# Antibody Fv variants against a four-helix bundle protein

The target was a four-helix bundle protein from the Microgenomates group. Its modelled binding site spanned helices and adjoining loops from the N-terminal, middle and C-terminal parts of the chain.

Target sequence: MKGKVRKPEDIRERTFKFALRVIKLCKELPKNEINRVLINQVLRSGTSIGANLEEALGAHTKAEFTNSTNIAKKEARETNYWLRIMAESNSLKMKRRMENLLDEAEEILKILTSSVKKLKNT

Starting Fv: VH: QVQLQESGPGLVKPSETLSLTCTVSGFSLSDYYWHWVRQAPGKGLEWLGVIIDLYLIVYNTPFTSRLTISVDTSKNQFSLKLSSVTAADTAVYYCARQDSQDDYHWGQGTLVTVSS VL: EIVLTQSPDFQSVTPKEKVTITCRASQSVDSSLHWYQQKPDQSPKLLIKHASTLLSGIPSRFSGSGSGTDFTLTINSLEAEDAATYYCQQDLSFPLTFGQGTKLEIK

Predicted structure:
């Protein structure tokens, strides 16, 4: 089946929904010492993406807005890393369950990277 | 020069949602910044918001609860929806493109009247 | 929010005279200050960007100066066609803001 054309969605809404999906994944992971460490890392970084975009809403200057957005980008890059480690460190069944979340994490990183580039070039 | 054309209903009833579309010719919405600005009759200009990059939108603070700006890349259009309108929302609504040289290019504007 | 205050609100002027319009920002906007002309039933037209850069096709009688908080638009020898409302606008900070406008009429 071909994928649907995706209408643009506000990145703040996408990152909020993404954070909820990360939390759901972490609840479903087997609880062992390796996963406990990975859960701690990915919960912090995965929820921080949207949090920094919310912080940008309170910005008084474009520079402050750009800085908060850049931090969100960095958290998105870190989240991609932890999710990839998590996917390779668990069962193949879990890795397959994570495929759509990994795709969304990469897309969020691409969007924020493009946005920061445009913000810095003005 | 590239044309920006605002369109939508000229009359909206109080408490309903004002909905406008800006159709863009000659440029991709993924380039540049895309603004909405309004001007009440006989009054000054009021900035409503901007699309920085397709998915990253900044709103003027008083409007954050009522205003939604969105993009339809397949039609090369961007839109606004302003909910719960009152007579104070009667204005000429403009879309504008801010290019990489900070030149602002304005559409012709469309008058929206909020009346019973 | 950066408030831009223009002066005067209204001015009636004789052709060929020099006109000065000021814009004061509540906080520094560096040079991110732009000037627009708007005639009745028309969209705003950008005259000057970045405080002092005249846009192509704008007559050389228009000039802008200033930085930080105090800015001036000057028309050196007013023409009849310059009757319009003039706005300053800043884009250093969100939200973007405009001055309240200065209406120029011809005597």

All structures and binding outcomes were computational predictions, and none was measured. The prefixes H: and L: mark the binder's heavy and light chains, and unprefixed residues belong to the target. Numbering is sequential along each chain. Each mutant was built on the incumbent, the best design so far, and compared with it.

## 1. H:D53Y/H:Y55L/L:F94Y

In CDR-H2, H:D53 salt-bridged K118 and hydrogen-bonded to S114 and S115, while H:Y55 lay against P8 and I111. In CDR-L3, L:F94 touched K62 and F65. Predicted binding was greatly weakened, and the start remained the incumbent. No reliable pose emerged. Losing the salt bridge may have mattered, but that change was not isolated.

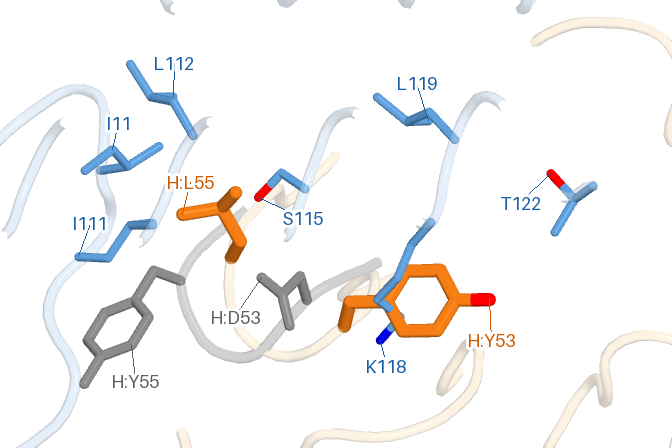
H:Y55L and H:D53Y on the earlier pose near I111, S115 and K118, with old side chains gray, new ones orange and target residues blue. These views use one predicted model apiece and draw its polar contacts as dashes; some don't hold up in repeat predictions, and the text doesn't count them.

## 2. H:Y33R/H:Y55F/L:L92N

H:Y33 of CDR-H1 packed against and hydrogen-bonded to K118 and T122, H:Y55 paired with the I11 backbone, and L:L92 grazed K62. The mutant showed a large computed loss in affinity. Its placement was uncertain, though arginine beside K118 could have brought like charges together.

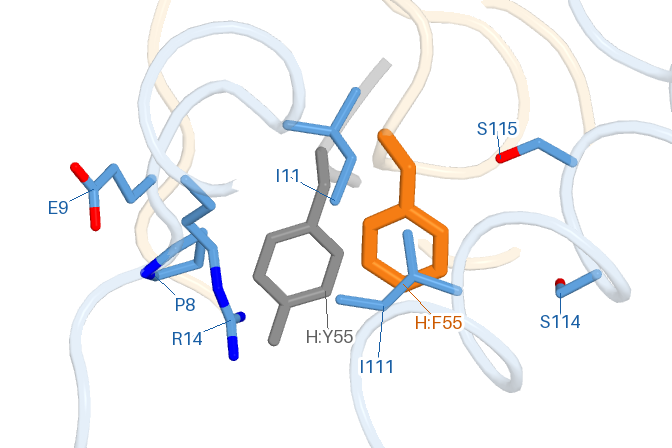
H:Y55F on the earlier pose near P8, I11 and I111.

## 3. L:P95H

This CDR-L3 proline had no stable target contact. The mutant was predicted to bind far more strongly and became the incumbent. The histidine made no lasting contact either, but L:L92 and L:S93 now met T61 and L:F94 reached L119, while H:Y33 lost its packing against K118. Removing proline's backbone constraint may have let the loop settle against the target.

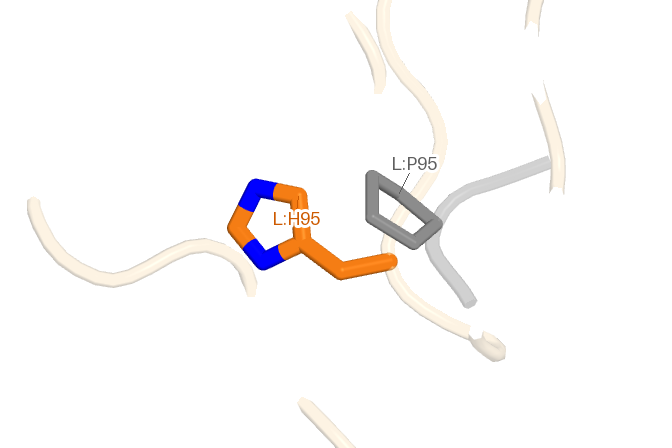
L:P95H, with no target residue close enough to draw.

## 4. H:I52E/L:F94D

H:I52 and L:F94 both rested on F65 and L119. Introducing the two acids sharply decreased predicted affinity. No dependable complex was obtained, plausibly because burying carboxylates against a hydrophobic patch costs them their hydration.

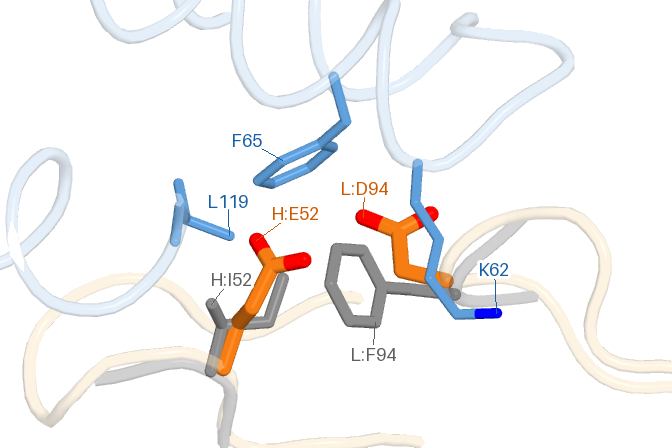
H:I52E and L:F94D on the earlier pose near K62, F65 and L119.

## 5. H:V58F/L:S93T

H:V58 of CDR-H2 sat against L57 and F65, and L:S93 against T61. The computed comparison strongly favored the incumbent. The mutant's pose was unresolved. Phenylalanine may have been too large for the valine's space, although the threonine could also have contributed.

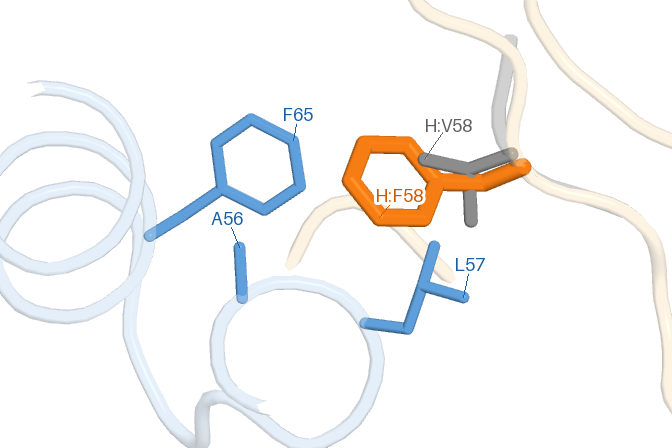
H:V58F on the earlier pose near A56, L57 and F65.

## 6. H:V58D

The same valine, touching L57 and F65, was changed alone. Modelled binding was much weaker, with no convincing pose. Together with the previous mutant, this suggested a preference for a compact, nonpolar side chain here.

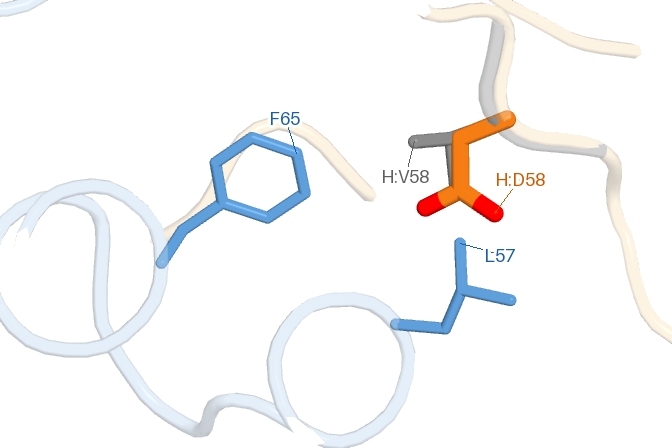
H:V58D on the earlier pose near L57 and F65.

## 7. H:L29Q/L:S93Y

H:L29 of CDR-H1 only brushed K118, while L:S93 contacted T61. The prediction was a steep loss in affinity, and the Fv could not be placed reliably. Glutamine might have disturbed the hydrophobic support of CDR-H1, or tyrosine might have crowded the target loop around T61.

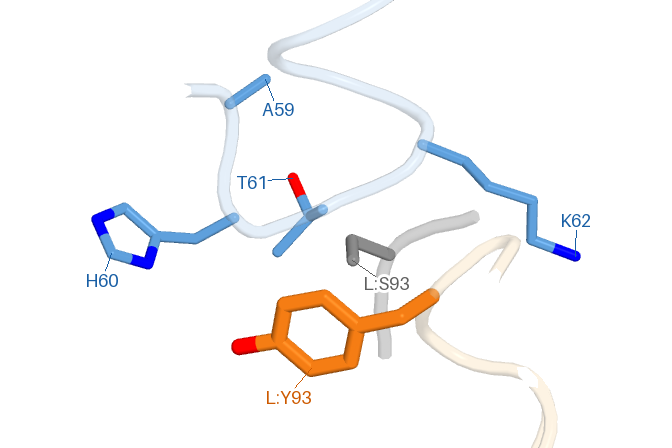
L:S93Y beside A59, H60, T61 and K62.

## 8. H:Y33W/H:I57L/H:D102E

In the incumbent, H:Y33 lightly touched K118 and L119, H:I57 had no persistent contact, and H:D102 of CDR-H3 grazed K62. This mutant was expected to bind far more weakly. It gave no trustworthy pose, and the sparse original contacts did not explain why three conservative substitutions cost so much.

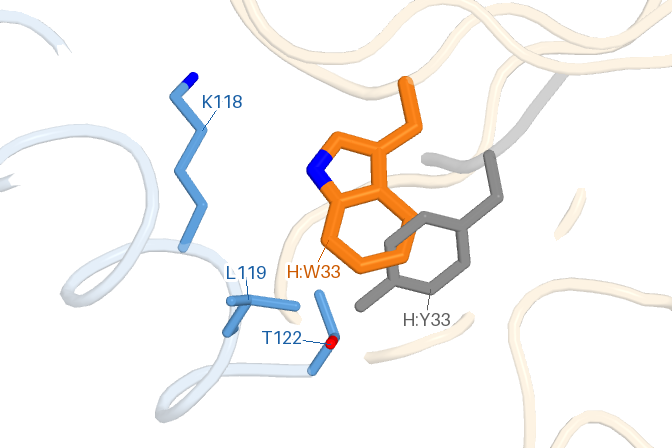
H:Y33W beside K118, L119 and T122.

## 9. H:S30M

H:S30 of CDR-H1 hydrogen-bonded to K118 through its backbone. Introducing methionine greatly decreased computed affinity and left the binding geometry uncertain. Methionine has the same backbone groups, so its longer side chain may have acted indirectly, by changing the loop's shape.

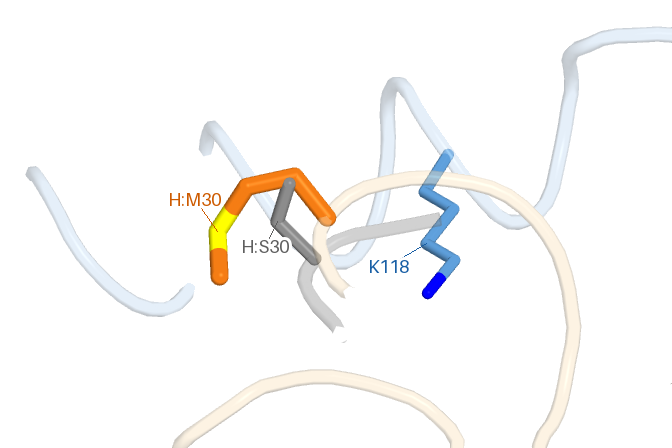
H:S30M beside K118.

## 10. L:S32K/L:F94H

L:S32 of CDR-L1 had no regular partner on the target, whereas L:F94 touched K62, F65 and L119. The predicted advantage went to the mutant, which became the incumbent. L:K32 formed no stable contact, and L:H94 kept K62 and F65 but lost L119. Elsewhere, H:D102 gained a salt bridge to K62 and H:Y33 packed against K118 again. These indirect changes may explain the gain, which could not be assigned to either substitution.

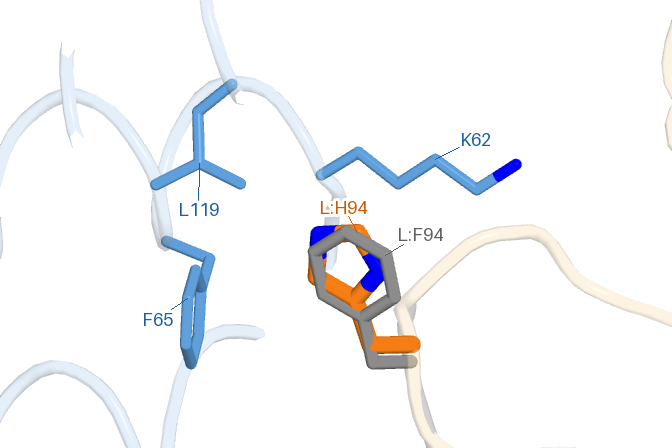
L:F94H beside K62, F65 and L119.

## 11. H:D103N

H:D103 of CDR-H3 made no sustained contact with the target. Predicted binding was essentially unchanged, and the incumbent was kept. The asparagine also lacked a partner, suggesting that this charge mattered little.

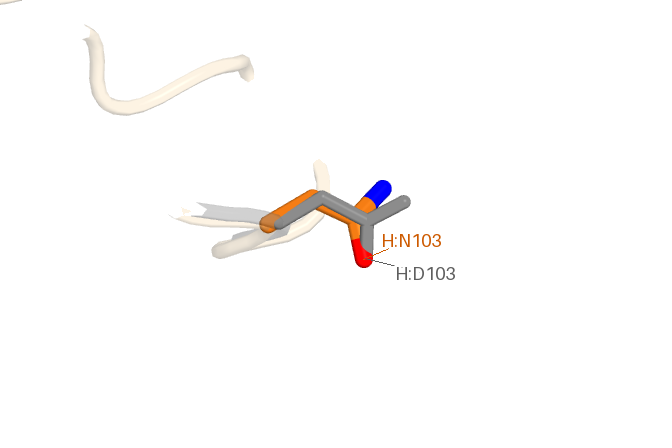
H:D103N, with no target residue within drawing range.

## 12. H:L29Y/H:L56F

H:L29 skimmed K118, and H:L56 of CDR-H2 lay against I11 and F65. The pair produced a large loss in modelled affinity. H:F56 added contacts with L53, T69 and S115, while H:Y29 held none. However, H:Y32 lost its backbone hydrogen bond to K118, and H:Y33 no longer packed against K118 or T122. Either larger ring could have displaced CDR-H1, outweighing the added packing.

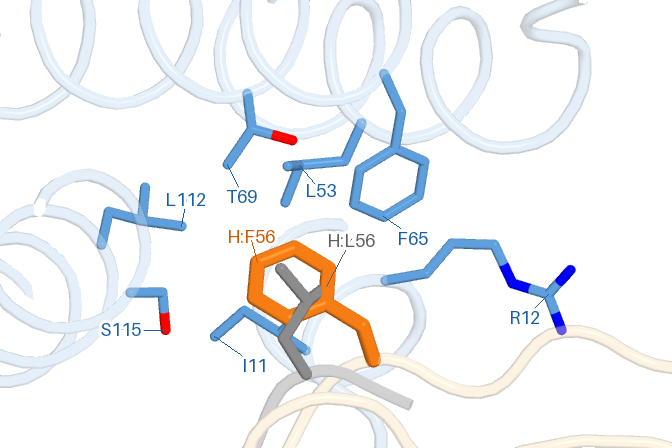
H:L56F among I11, L53, F65, T69 and S115.

## 13. H:L54A/H:Q98E/L:H94F

H:L54 had no consistent contact, H:Q98 of CDR-H3 just reached K62, and L:H94 rested on K62 and F65. The mutant was predicted to bind more strongly, and all three substitutions were carried forward. H:E98 salt-bridged K62, the restored L:F94 regained L119, and H:A54 remained without a partner. H:S100 also met T122, while H:D53 lost its bond to S114 and some contact with S115. Charge pairing and better hydrophobic coverage were plausible causes, though neither was tested alone.

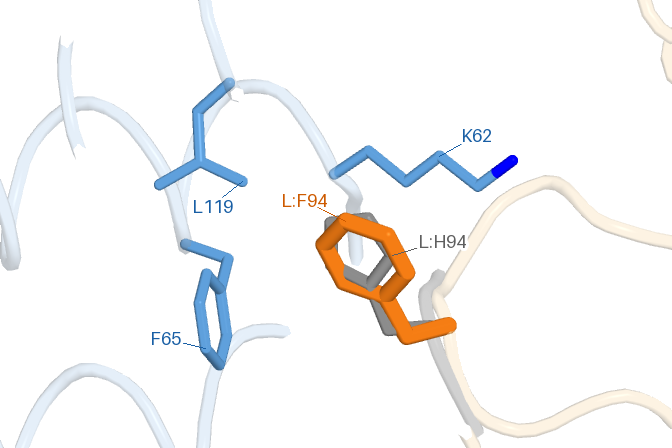
L:H94F beside K62, F65 and L119.

## 14. H:D31Y/H:D53N/L:L92W

H:D31 brushed K118, H:D53 hydrogen-bonded to S115, and L:L92 touched T61 and paired with the K62 backbone. The incumbent held a wide predicted advantage. The mutant adopted a different pose, with H:Y31 on D10, R12 and L57, H:N53 at A56, A59 and F65, and L:W92 at N121. Removing two acids near K118 or adding bulk near T61 may have disfavored the original arrangement.

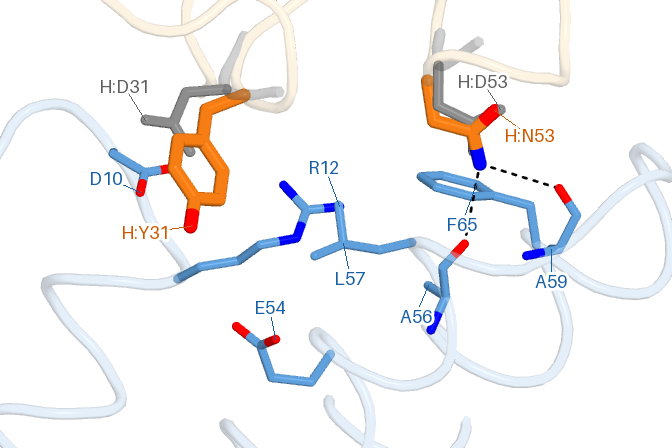
H:D53N and H:D31Y near D10, R12, L57 and F65, with the old binder laid onto the new pose.

## 15. H:D53K

The aspartate that hydrogen-bonded to S115 was replaced alone. Computed binding was severely weakened, and no pose could be assigned with confidence. Lysine probably fitted this short polar contact poorly and put a positive charge near K118.

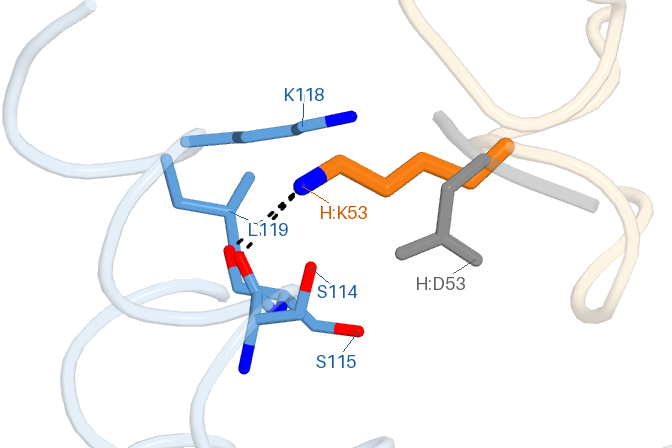
H:D53K beside S114, S115 and K118.

## 16. H:S30D/H:Y55N/L:S31N

H:S30 and H:Y55 made backbone hydrogen bonds to K118 and I11, respectively. H:Y55 also touched I111, while L:S31 had no stable contact. No appreciable change in affinity was predicted, so the incumbent stayed. Both backbone bonds and the I111 contact survived, suggesting that the tyrosine ring was dispensable here. Unlike methionine, the short, polar H:D30 apparently suited CDR-H1.

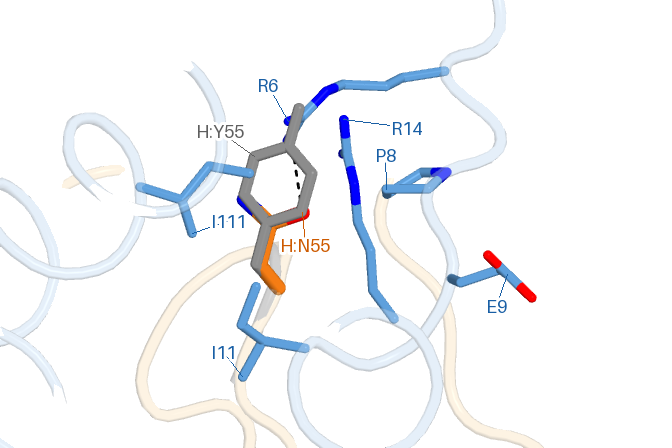
H:Y55N beside P8, I11 and I111.

## 17. H:I52V/L:S93W

H:I52 packed against F65 and L119 and bonded to K118 through its backbone. L:S93 lightly touched H60, T61 and K62. Introducing the pair greatly decreased expected affinity. H:V52 kept K118 and L119 but lost F65, while L:W93 spread over A59 through K62 and onto F65. The shorter valine may have left a gap, or tryptophan may have crowded the interface despite its extra contacts.

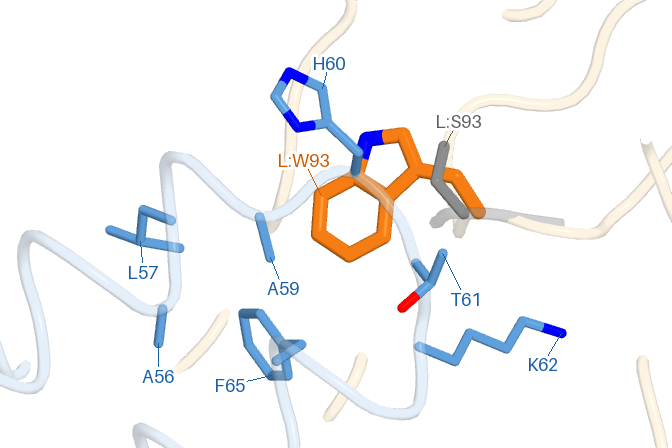
L:S93W beside A59, H60, T61, K62 and F65.

## Final design and target preferences

The best design was mutant 13, predicted to bind far more strongly than the start. It carried H:L54A/H:Q98E/L:S32K/L:P95H, with L:F94 restored.

Final Fv: VH: QVQLQESGPGLVKPSETLSLTCTVSGFSLSDYYWHWVRQAPGKGLEWLGVIIDAYLIVYNTPFTSRLTISVDTSKNQFSLKLSSVTAADTAVYYCAREDSQDDYHWGQGTLVTVSS VL: EIVLTQSPDFQSVTPKEKVTITCRASQSVDSKLHWYQQKPDQSPKLLIKHASTLLSGIPSRFSGSGSGTDFTLTINSLEAEDAATYYCQQDLSFHLTFGQGTKLEIK

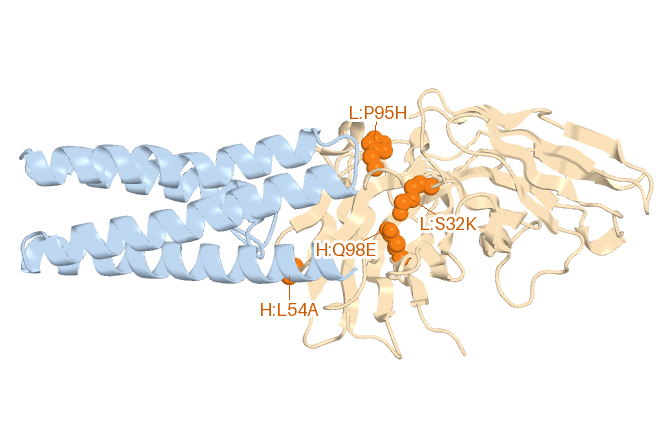
The final complex, with the target pale blue, the binder pale orange and side chains that differ from the start as orange spheres.

The predictions favored a closely fitted hydrophobic center on F65 and L119, supplied by aliphatic H:I52, H:L56 and H:V58 and a ring at L:F94, where histidine was also tolerated. Two target lysines anchored the polar contacts. K62 paired with the acids H:E98 and L:D91, while K118 bonded to the backbones of H:S30, H:Y32 and H:I52. Nearby, the favored designs kept tyrosine at H:Y33, a short polar residue at H:S30 and aspartate at H:D53, facing S115. Histidine in place of L:P95 gave the only gain traced to a single substitution, apparently through loop shape.

The predictions argued against acids on the hydrophobic patch and positive charge near K118. They also disfavored larger rings at H:L56, H:V58 and L:S93 and replacement of H:L29, although those changes were only seen in combination. Extra contacts from a bulky side chain did not by themselves signal stronger predicted binding.